# Minibinder variants against PhnO: a review of side-chain chemistry

This site on PhnO, a protein from Actinomycetes, asks a binder to handle several kinds of chemistry at once. It offers a strand edge with backbone groups available for hydrogen bonding, a loop bearing charged residues, and a helix on which small alanines sit among long, polar side chains. The binder reviewed here is an 88-residue minibinder.

Target sequence: MHIRPIHQGDAPRLAVLLEQLGYPSTEKDVRHRLGYWLDDRASHLLGADDDGVLAGVAALHVTPIIEVTGKFARLVAIVVDADSRHRGAGRALMAAAEQRARAAGCLFMEVTSDRERLPAHRFYESLGYTDTHESSRRFIRRLTPADPARSTTLD

Starting binder sequence: DFSALAQAFARNFEENFKEILRSGALRFAIDLPPRSLDEIEELGELAKEPRLEVLGEKDGVYRFRLSLDVDGEEFSYEFDVPEAKIRQ

Predicted complex (target, then binder):
Amino acid sequence: MHIRPIHQGDAPRLAVLLEQLGYPSTEKDVRHRLGYWLDDRASHLLGADDDGVLAGVAALHVTPIIEVTGKFARLVAIVVDADSRHRGAGRALMAAAEQRARAAGCLFMEVTSDRERLPAHRFYESLGYTDTHESSRRFIRRLTPADPARSTTLD
Amino acid sequence: DFSALAQAFARNFEENFKEILRSGALRFAIDLPPRSLDEIEELGELAKEPRLEVLGEKDGVYRFRLSLDVDGEEFSYEFDVPEAKIRQ
């Protein structure tokens, strides 16, 4: 197994993997998302390739820090094939993502996981990640689309 | 599947990899997206003993795989090099 770049040709396989994670996606949707992920130089997609079959994907974003001189990496998503349960694919992708972040000069890597996903929490803890939920809160506000009556023309 | 010329190119690339990174020559030698070239340059500073494999040839164009081992994780990149460029 080796780590490789993700490209548009991976969209069908990525749609399958995303569905396994509980995010049903069409191939068209995935191609659209890949369009902006592959164009953004701060965003990185790492594919775990097992003999020509994509076993998993890690997505990370490198963000500069304003409070101190530096940058950090956020693991935005990690998806591993559930059917094959590629032994160690998740650990390999995390290790590769950490090396990619280190190579980019990142001071640390962070990951966000739903509170209800206890197996994911144990996975990250086993890799040496520290749970910070008691010292940090995450606030979210839904943003409604702009009123079409106020927009002249959109694509 | 591959010629002695392509193998010699690969050995020369491997032997001079750090010089190729430092000189900026990578971006002219390899046709890969800029983000992949950035990755190779950044990972390459941490990598030990890069390997360049000849995967095959079609119509005077050779396909290669570059493998970088960074602390036990293997990063790989596939690209094509025209024969004329290999002779450089």
């Amino acid at each position: 197994m080796h780590i490789r770049p993700i490209h548009q040709g991976d969209a069908p396989r990525l749609a399958v993997l995303l569905e396994q994670l509980g995010y049903p996606s069409t191939e068209k949707d995935v191609r659209h998302r890949l369009g902006y992920w592959l164009d953004d130089r701060a965003s990185h997609l790492l594919g775990a390739d097992d003999d020509g079959v994509l076993a998993g994907v890690a997505a990370l974003h490198v963000t500069p820090i304003i409070e101190v001189t530096g940058k950090f990496a956020r693991l935005v998503a990690i998806v591993v094939d559930a059917d094959s349960r590629h032994r160690g694919a998740g650990r390999a992708l995390m290790a590769a993502a950490e090396q990619r972040a280190r190579a980019a000069g990142c001071l640390f890597m962070e990951v966000t996981s739903d509170r209800e996903r206890l197996p994911a929490h144990r996975f990250y803890e086993s890799l040496g990640y520290t749970d910070t939920h008691e010292s940090s809160r995450r606030f979210i506000r839904r943003l409604t689309p702009a009123d079409p009556a106020r927009s002249t023309t959109l694509d | 599947d591959f010629s002695a010329l392509a193998q010699a190119f690969a050995r020369n690339f491997e032997e001079n990899f750090k010089e190729i990174l430092r000189s900026g020559a990578l971006r002219f030698a390899i046709d890969l997206p800029p983000r992949s070239l950035d990755e190779i340059e950044e990972l390459g500073e941490l990598a030990k003993e890069p390997r360049l494999e000849v995967l095959g040839e079609k119509d005077g164009v050779y396909r290669f795989r570059l493998s970088l081992d960074v602390d036990g994780e293997e990063f790989s990149y596939e690209f094509d090099v025209p024969e004329a460029k290999i002779r450089q």

All structures and binding outcomes here are computational estimates, and none has been measured.

In the starting model, the binder's third strand pairs with the target strand at Ile3. Its third helix reaches from the target loop around Arg41 to the target helix carrying Arg100 and Ala103. Each variant is made from, and compared with, the best design so far, called the incumbent.

## Glu39Met

Glu39Met, in the binder's third helix, gives a poorer predicted binder than the starting design. The glutamate lies against target Arg100 and forms a salt bridge with it. Methionine has similar reach but no charge, so loss of that pairing is a plausible cause. The variant cannot be placed reliably on the target, which leaves its contacts unknown, and Glu39 stays.

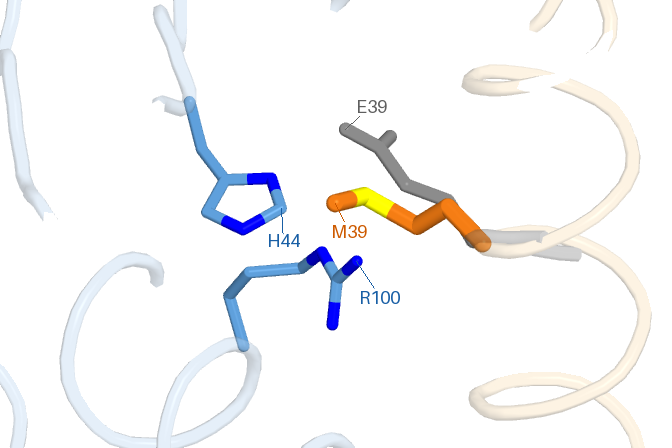
Glu39Met laid onto the earlier design's pose, with the old side chain in gray, the new one in orange, and target His44 and Arg100 in blue. Each close-up shows one of several predicted models, with close polar atoms joined by dashes; some don't hold up in repeat predictions, and the text doesn't count them.

## Asp38Tyr

One position earlier in the helix, Asp38Tyr scores below the starting design. The aspartate makes a salt bridge to Arg41 in the target loop, whereas the tyrosine variant has no dependable bound model. A bulky, neutral ring probably cannot make up for the missing charge pair. The change is dropped.

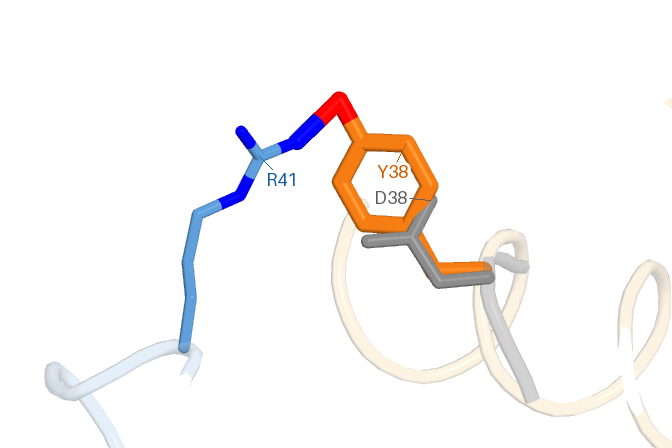
Asp38Tyr beside target Arg41.

## Arg35Lys

With Arg35Lys, also in the third helix, the modelled interaction gets stronger. Arginine donates hydrogen bonds to the backbone of target Trp37, Leu38, Asp40 and Ser43. Lysine gives up the bond to Leu38, keeps the others, and also rests against Asp40 and Arg41.

Backbone carbonyl oxygens carry partial negative charge and suit either cation. The compact ammonium tip of lysine may simply fit this turn of the chain better than a broad guanidinium, with closer packing outweighing the lost bond. This variant becomes the incumbent.

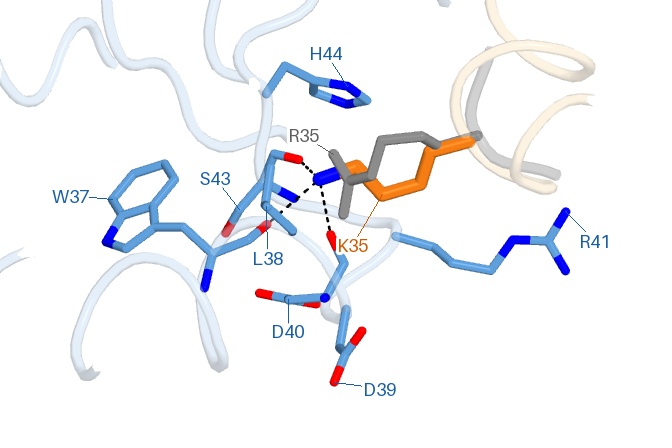
Arg35Lys with target Trp37, Leu38, Asp39, Asp40, Arg41, Ser43 and His44.

## Glu39Trp

Glu39Trp ranks far worse than the incumbent. In the incumbent's model, this helix glutamate touches target Arg100, although without the salt bridge seen at the start. No trustworthy complex emerges with tryptophan. Its large indole may be hard to accommodate, and it removes a negative charge from beside the arginine, but both explanations are inferences. The glutamate is retained.

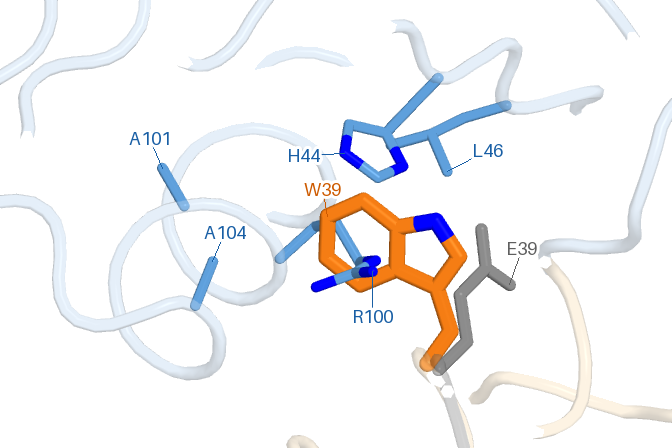
Glu39Trp superimposed on the earlier design's pose, with target His44, Leu46, Arg100, Ala101 and Ala104.

## Phe75Leu

In the binder's third strand, Phe75Leu makes a far poorer predicted binder. The phenylalanine ring contacts target Ile3, Ala96 and Gln99, spanning the target's strand and helix. Leucine is still hydrophobic, but it is smaller and lacks a flat face, so it may leave that space underfilled. The variant's placement is too uncertain to confirm this, and Phe75 is kept.

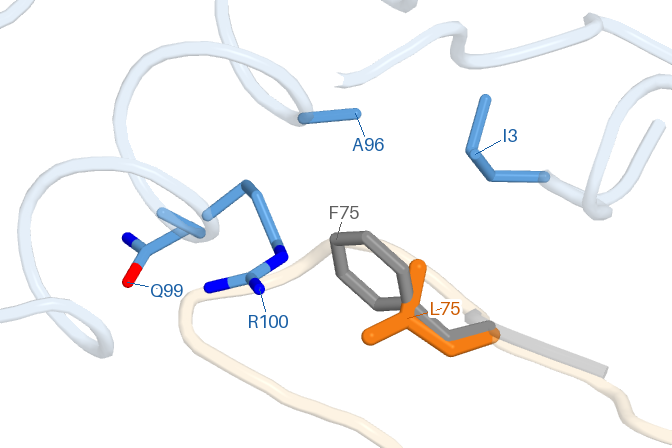
Phe75Leu laid onto the earlier design's pose, among target Ile3, Ala96, Gln99 and Arg100.

## Glu39Leu

Back in the third helix, Glu39Leu scores far below the incumbent and is set aside. It replaces the glutamate that lies along target Arg100, and again no reliable binding arrangement is found. Methionine, tryptophan and leucine differ widely in shape, so excess bulk alone is an unlikely explanation. All lack the carboxylate, which suggests that negative charge, or at least polarity, matters here.

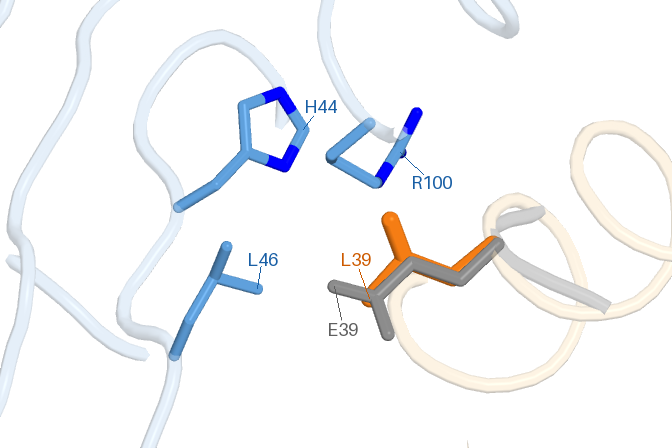
Glu39Leu overlaid on the earlier design's pose, with target His44, Leu46 and Arg100.

## Ser36Val

Ser36Val, in the third helix, is expected to help binding. Serine only grazes target Pro5, while valine sits properly against it. The proline ring is a small nonpolar surface, and valine's methyl groups probably cover it better than a hydroxyl can. Pro5 now meets both Val36 from the binder's helix and Tyr77 from its strand. The change joins Arg35Lys in the incumbent.

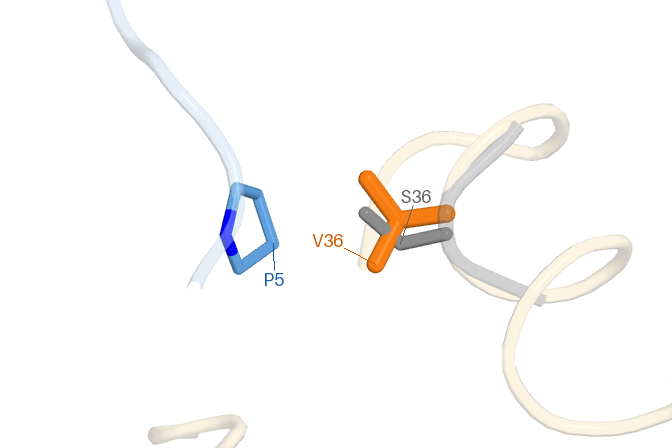
Ser36Val next to target Pro5.

## Glu73Val

The third-strand change Glu73Val yields a better predicted binder. In the incumbent, the glutamate contacts only target Ala95, whereas valine reaches both Ala95 and Ala96. Alanine side chains offer a carboxylate no partner, so a nonpolar residue is a more natural match, and valine also favors strand conformations. Glutamate touches both alanines in the starting model, so the gain may owe more to the kind of contact than to its reach. Val73 is carried forward with Lys35 and Val36.

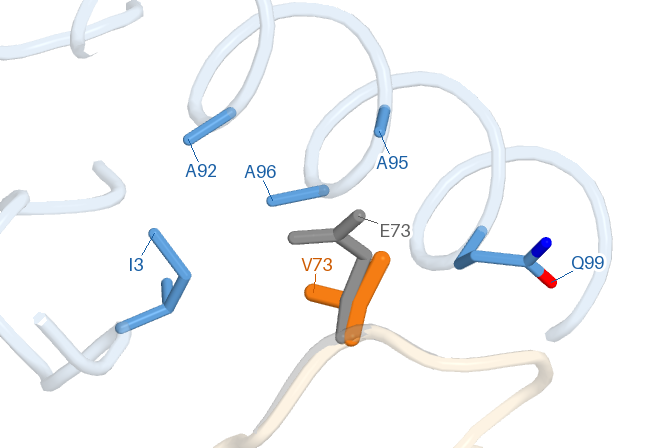
Glu73Val with target Ile3, Ala92, Ala95, Ala96 and Gln99.

## Asp71Pro

The modelled interaction gets weaker with Asp71Pro, in the loop between the binder's second and third strands. Aspartate forms a hydrogen bond with target Gln99, and proline still makes one through its backbone. Nearby, binder Val73 gains contact with target Ile3 and Gln99, while binder Glu74 loses contact with target His2. Proline's constrained ring may reshape the loop and shift the following strand, at a cost the new contacts do not repay. Asp71 remains.

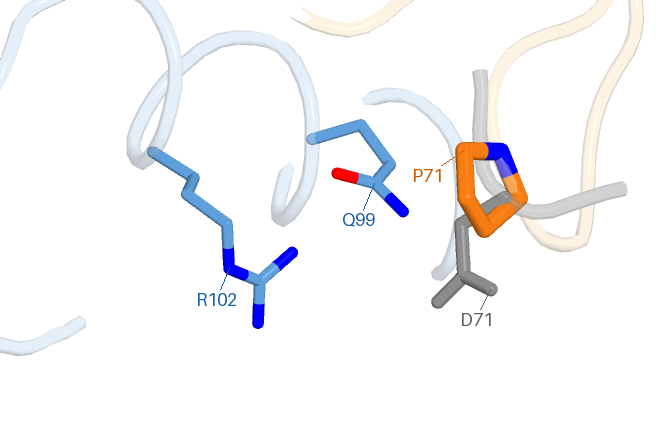
Asp71Pro near target Gln99 and Arg102.

## Glu74Asp

Glu74Asp, in the third strand, scores about level with the incumbent. Either residue lies against target His2 and makes a main-chain hydrogen bond with the backbone of Ile3. That bond does not involve the side chain, which probably explains why a shorter acid makes little difference. The incumbent keeps Glu74.

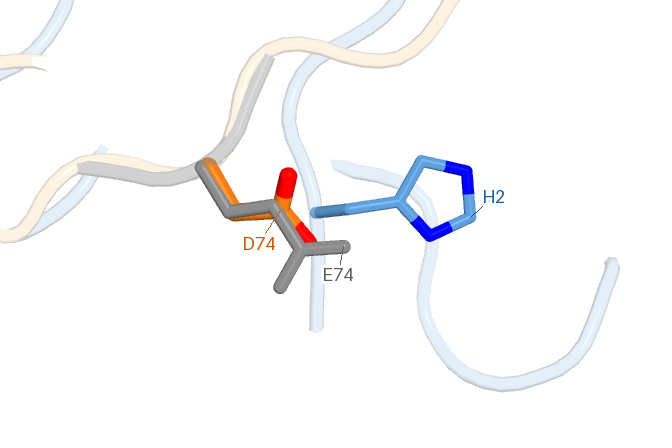
Glu74Asp beside target His2.

## Glu42Met

Glu42Met, in the third helix, leaves predicted binding essentially unchanged. Glutamate forms a salt bridge with target Arg100 and touches Ala103; methionine loses the bridge but covers both Ala103 and Ala104. Binder Leu43 also loses contact with target Arg100, as does binder Leu46 with target Arg102. The added nonpolar contact may offset these losses, or this salt bridge may contribute little to begin with. The change is not adopted.

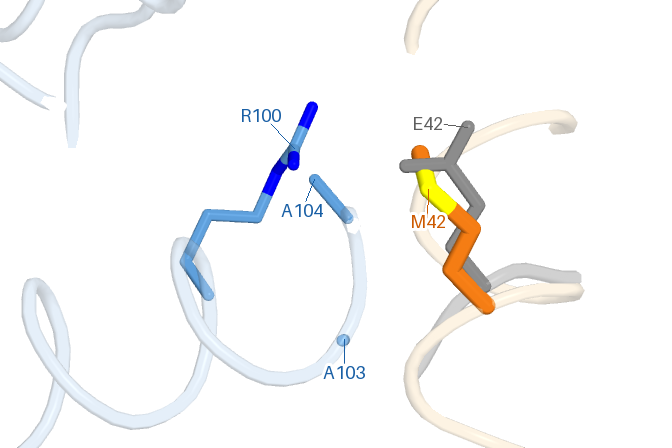
Glu42Met with target Arg100, Ala103 and Ala104.

## Tyr77Leu

Tyr77Leu, in the third strand, ranks worse than the incumbent. Leucine touches target Pro5 as tyrosine does, so the visible differences lie elsewhere. Binder Val36 comes away from Pro5, and binder Glu39 loses its salt bridge to target Arg100. Glu39 instead contacts and hydrogen-bonds to target His44, and gains a backbone hydrogen bond with Arg100. The tyrosine ring may therefore help to hold the binder's helix in position. Tyr77 stays.

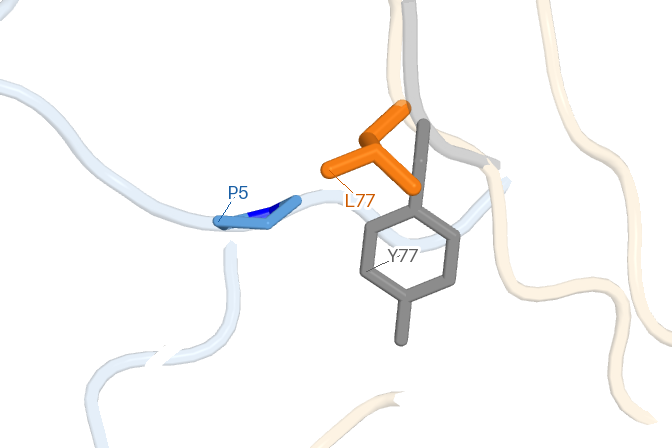
Tyr77Leu alongside target Pro5.

## Ser76Leu

The neighboring strand change, Ser76Leu, is expected neither to help nor to hurt. Both side chains meet target His2, and the backbone pairing with Ile3 persists. As at position 74, the main chain seems to do most of the work. The variant also has binder Arg27 close to target Arg41, a potentially repulsive pairing with no evident net cost. The incumbent is unchanged.

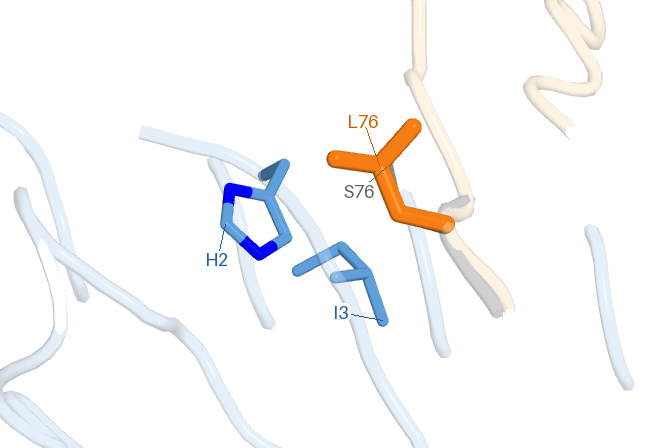
Ser76Leu with target His2 and Ile3.

## Glu42Asp

Glu42Asp ranks about the same as the incumbent. Although shorter, aspartate still reaches from the third helix to form the salt bridge with target Arg100 and touch Ala103, and it also lies against the arginine. Binder Arg27 again approaches target Arg41. Together with the methionine result, this suggests that position 42 tolerates some variation in both length and charge. Glu42 is retained.

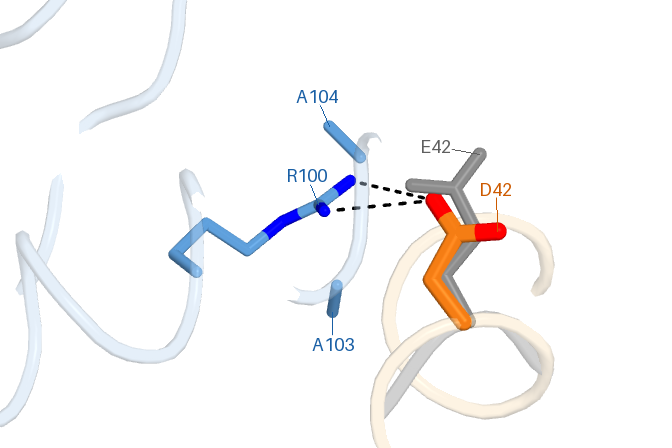
Glu42Asp near target Arg100, Ala103 and Ala104.

## Tyr77Met

Tyr77Met is expected to hurt binding and is not carried forward. Methionine preserves the strand's contact with target Pro5, but binder Val36 loses its own contact there, and the salt bridge from binder Glu39 to target Arg100 disappears. Binder Ser76 gains a hydrogen bond to target His2, and binder Arg27 sits near target Arg41.

That arginine pairing also occurs in variants that score level, so it is unlikely to be the main cause. The losses shared with Tyr77Leu are more suggestive: touching Pro5 seems insufficient without the larger ring to support the surrounding contacts.

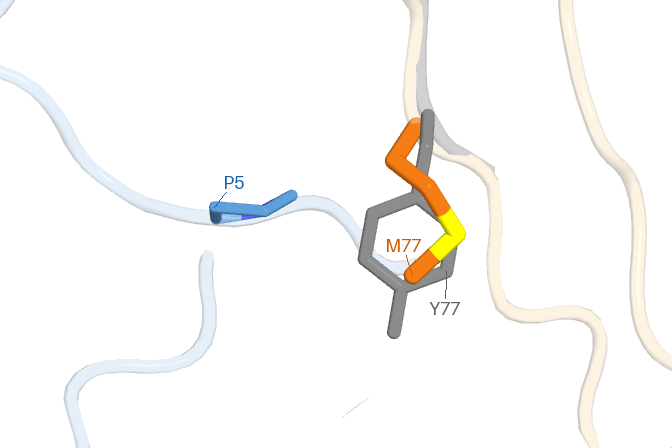
Tyr77Met next to target Pro5.

## Arg35Lys, Ser36Val and Glu73Val together

The best design of the series carries Arg35Lys, Ser36Val and Glu73Val. It is a far better predicted binder than the start, and its interface is modelled with confidence.

Final binder sequence: DFSALAQAFARNFEENFKEILRSGALRFAIDLPPKVLDEIEELGELAKEPRLEVLGEKDGVYRFRLSLDVDGVEFSYEFDVPEAKIRQ

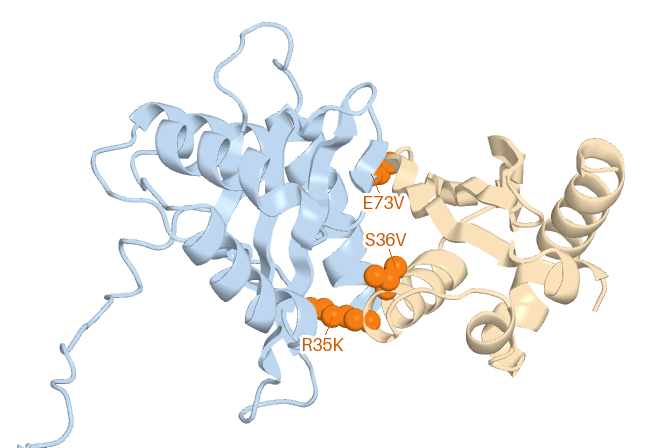
The whole final complex, with the target in pale blue, the binder in pale orange, and side chains that differ from the start as orange spheres.

## What the predictions favor on PhnO

At the target loop, the predictions favor lysine over arginine at binder position 35, bonding to the backbone of target Trp37, Asp40 and Ser43. They also favor acids at binder positions 38 and 39, facing target Arg41 and Arg100 respectively.

The small nonpolar surfaces suit valine, at binder position 36 against target Pro5 and at 73 against target Ala95 and Ala96. Aromatic rings are preferred at binder position 75, between target Ile3 and the helix, and at 77, beside Pro5.

Binder positions 74 and 76 pair with target Ile3 through the backbone and tolerate the side chains tried, while position 42 accepts either acid or methionine. Binder Leu43, Leu46 and Val70 also contact the target helix, but their preferences are untested.

The predictions argue against hydrophobic replacements for Glu39, tyrosine at 38, proline in place of the Asp71 that bonds to target Gln99, and trading the rings of Phe75 or Tyr77 for smaller, nonaromatic side chains.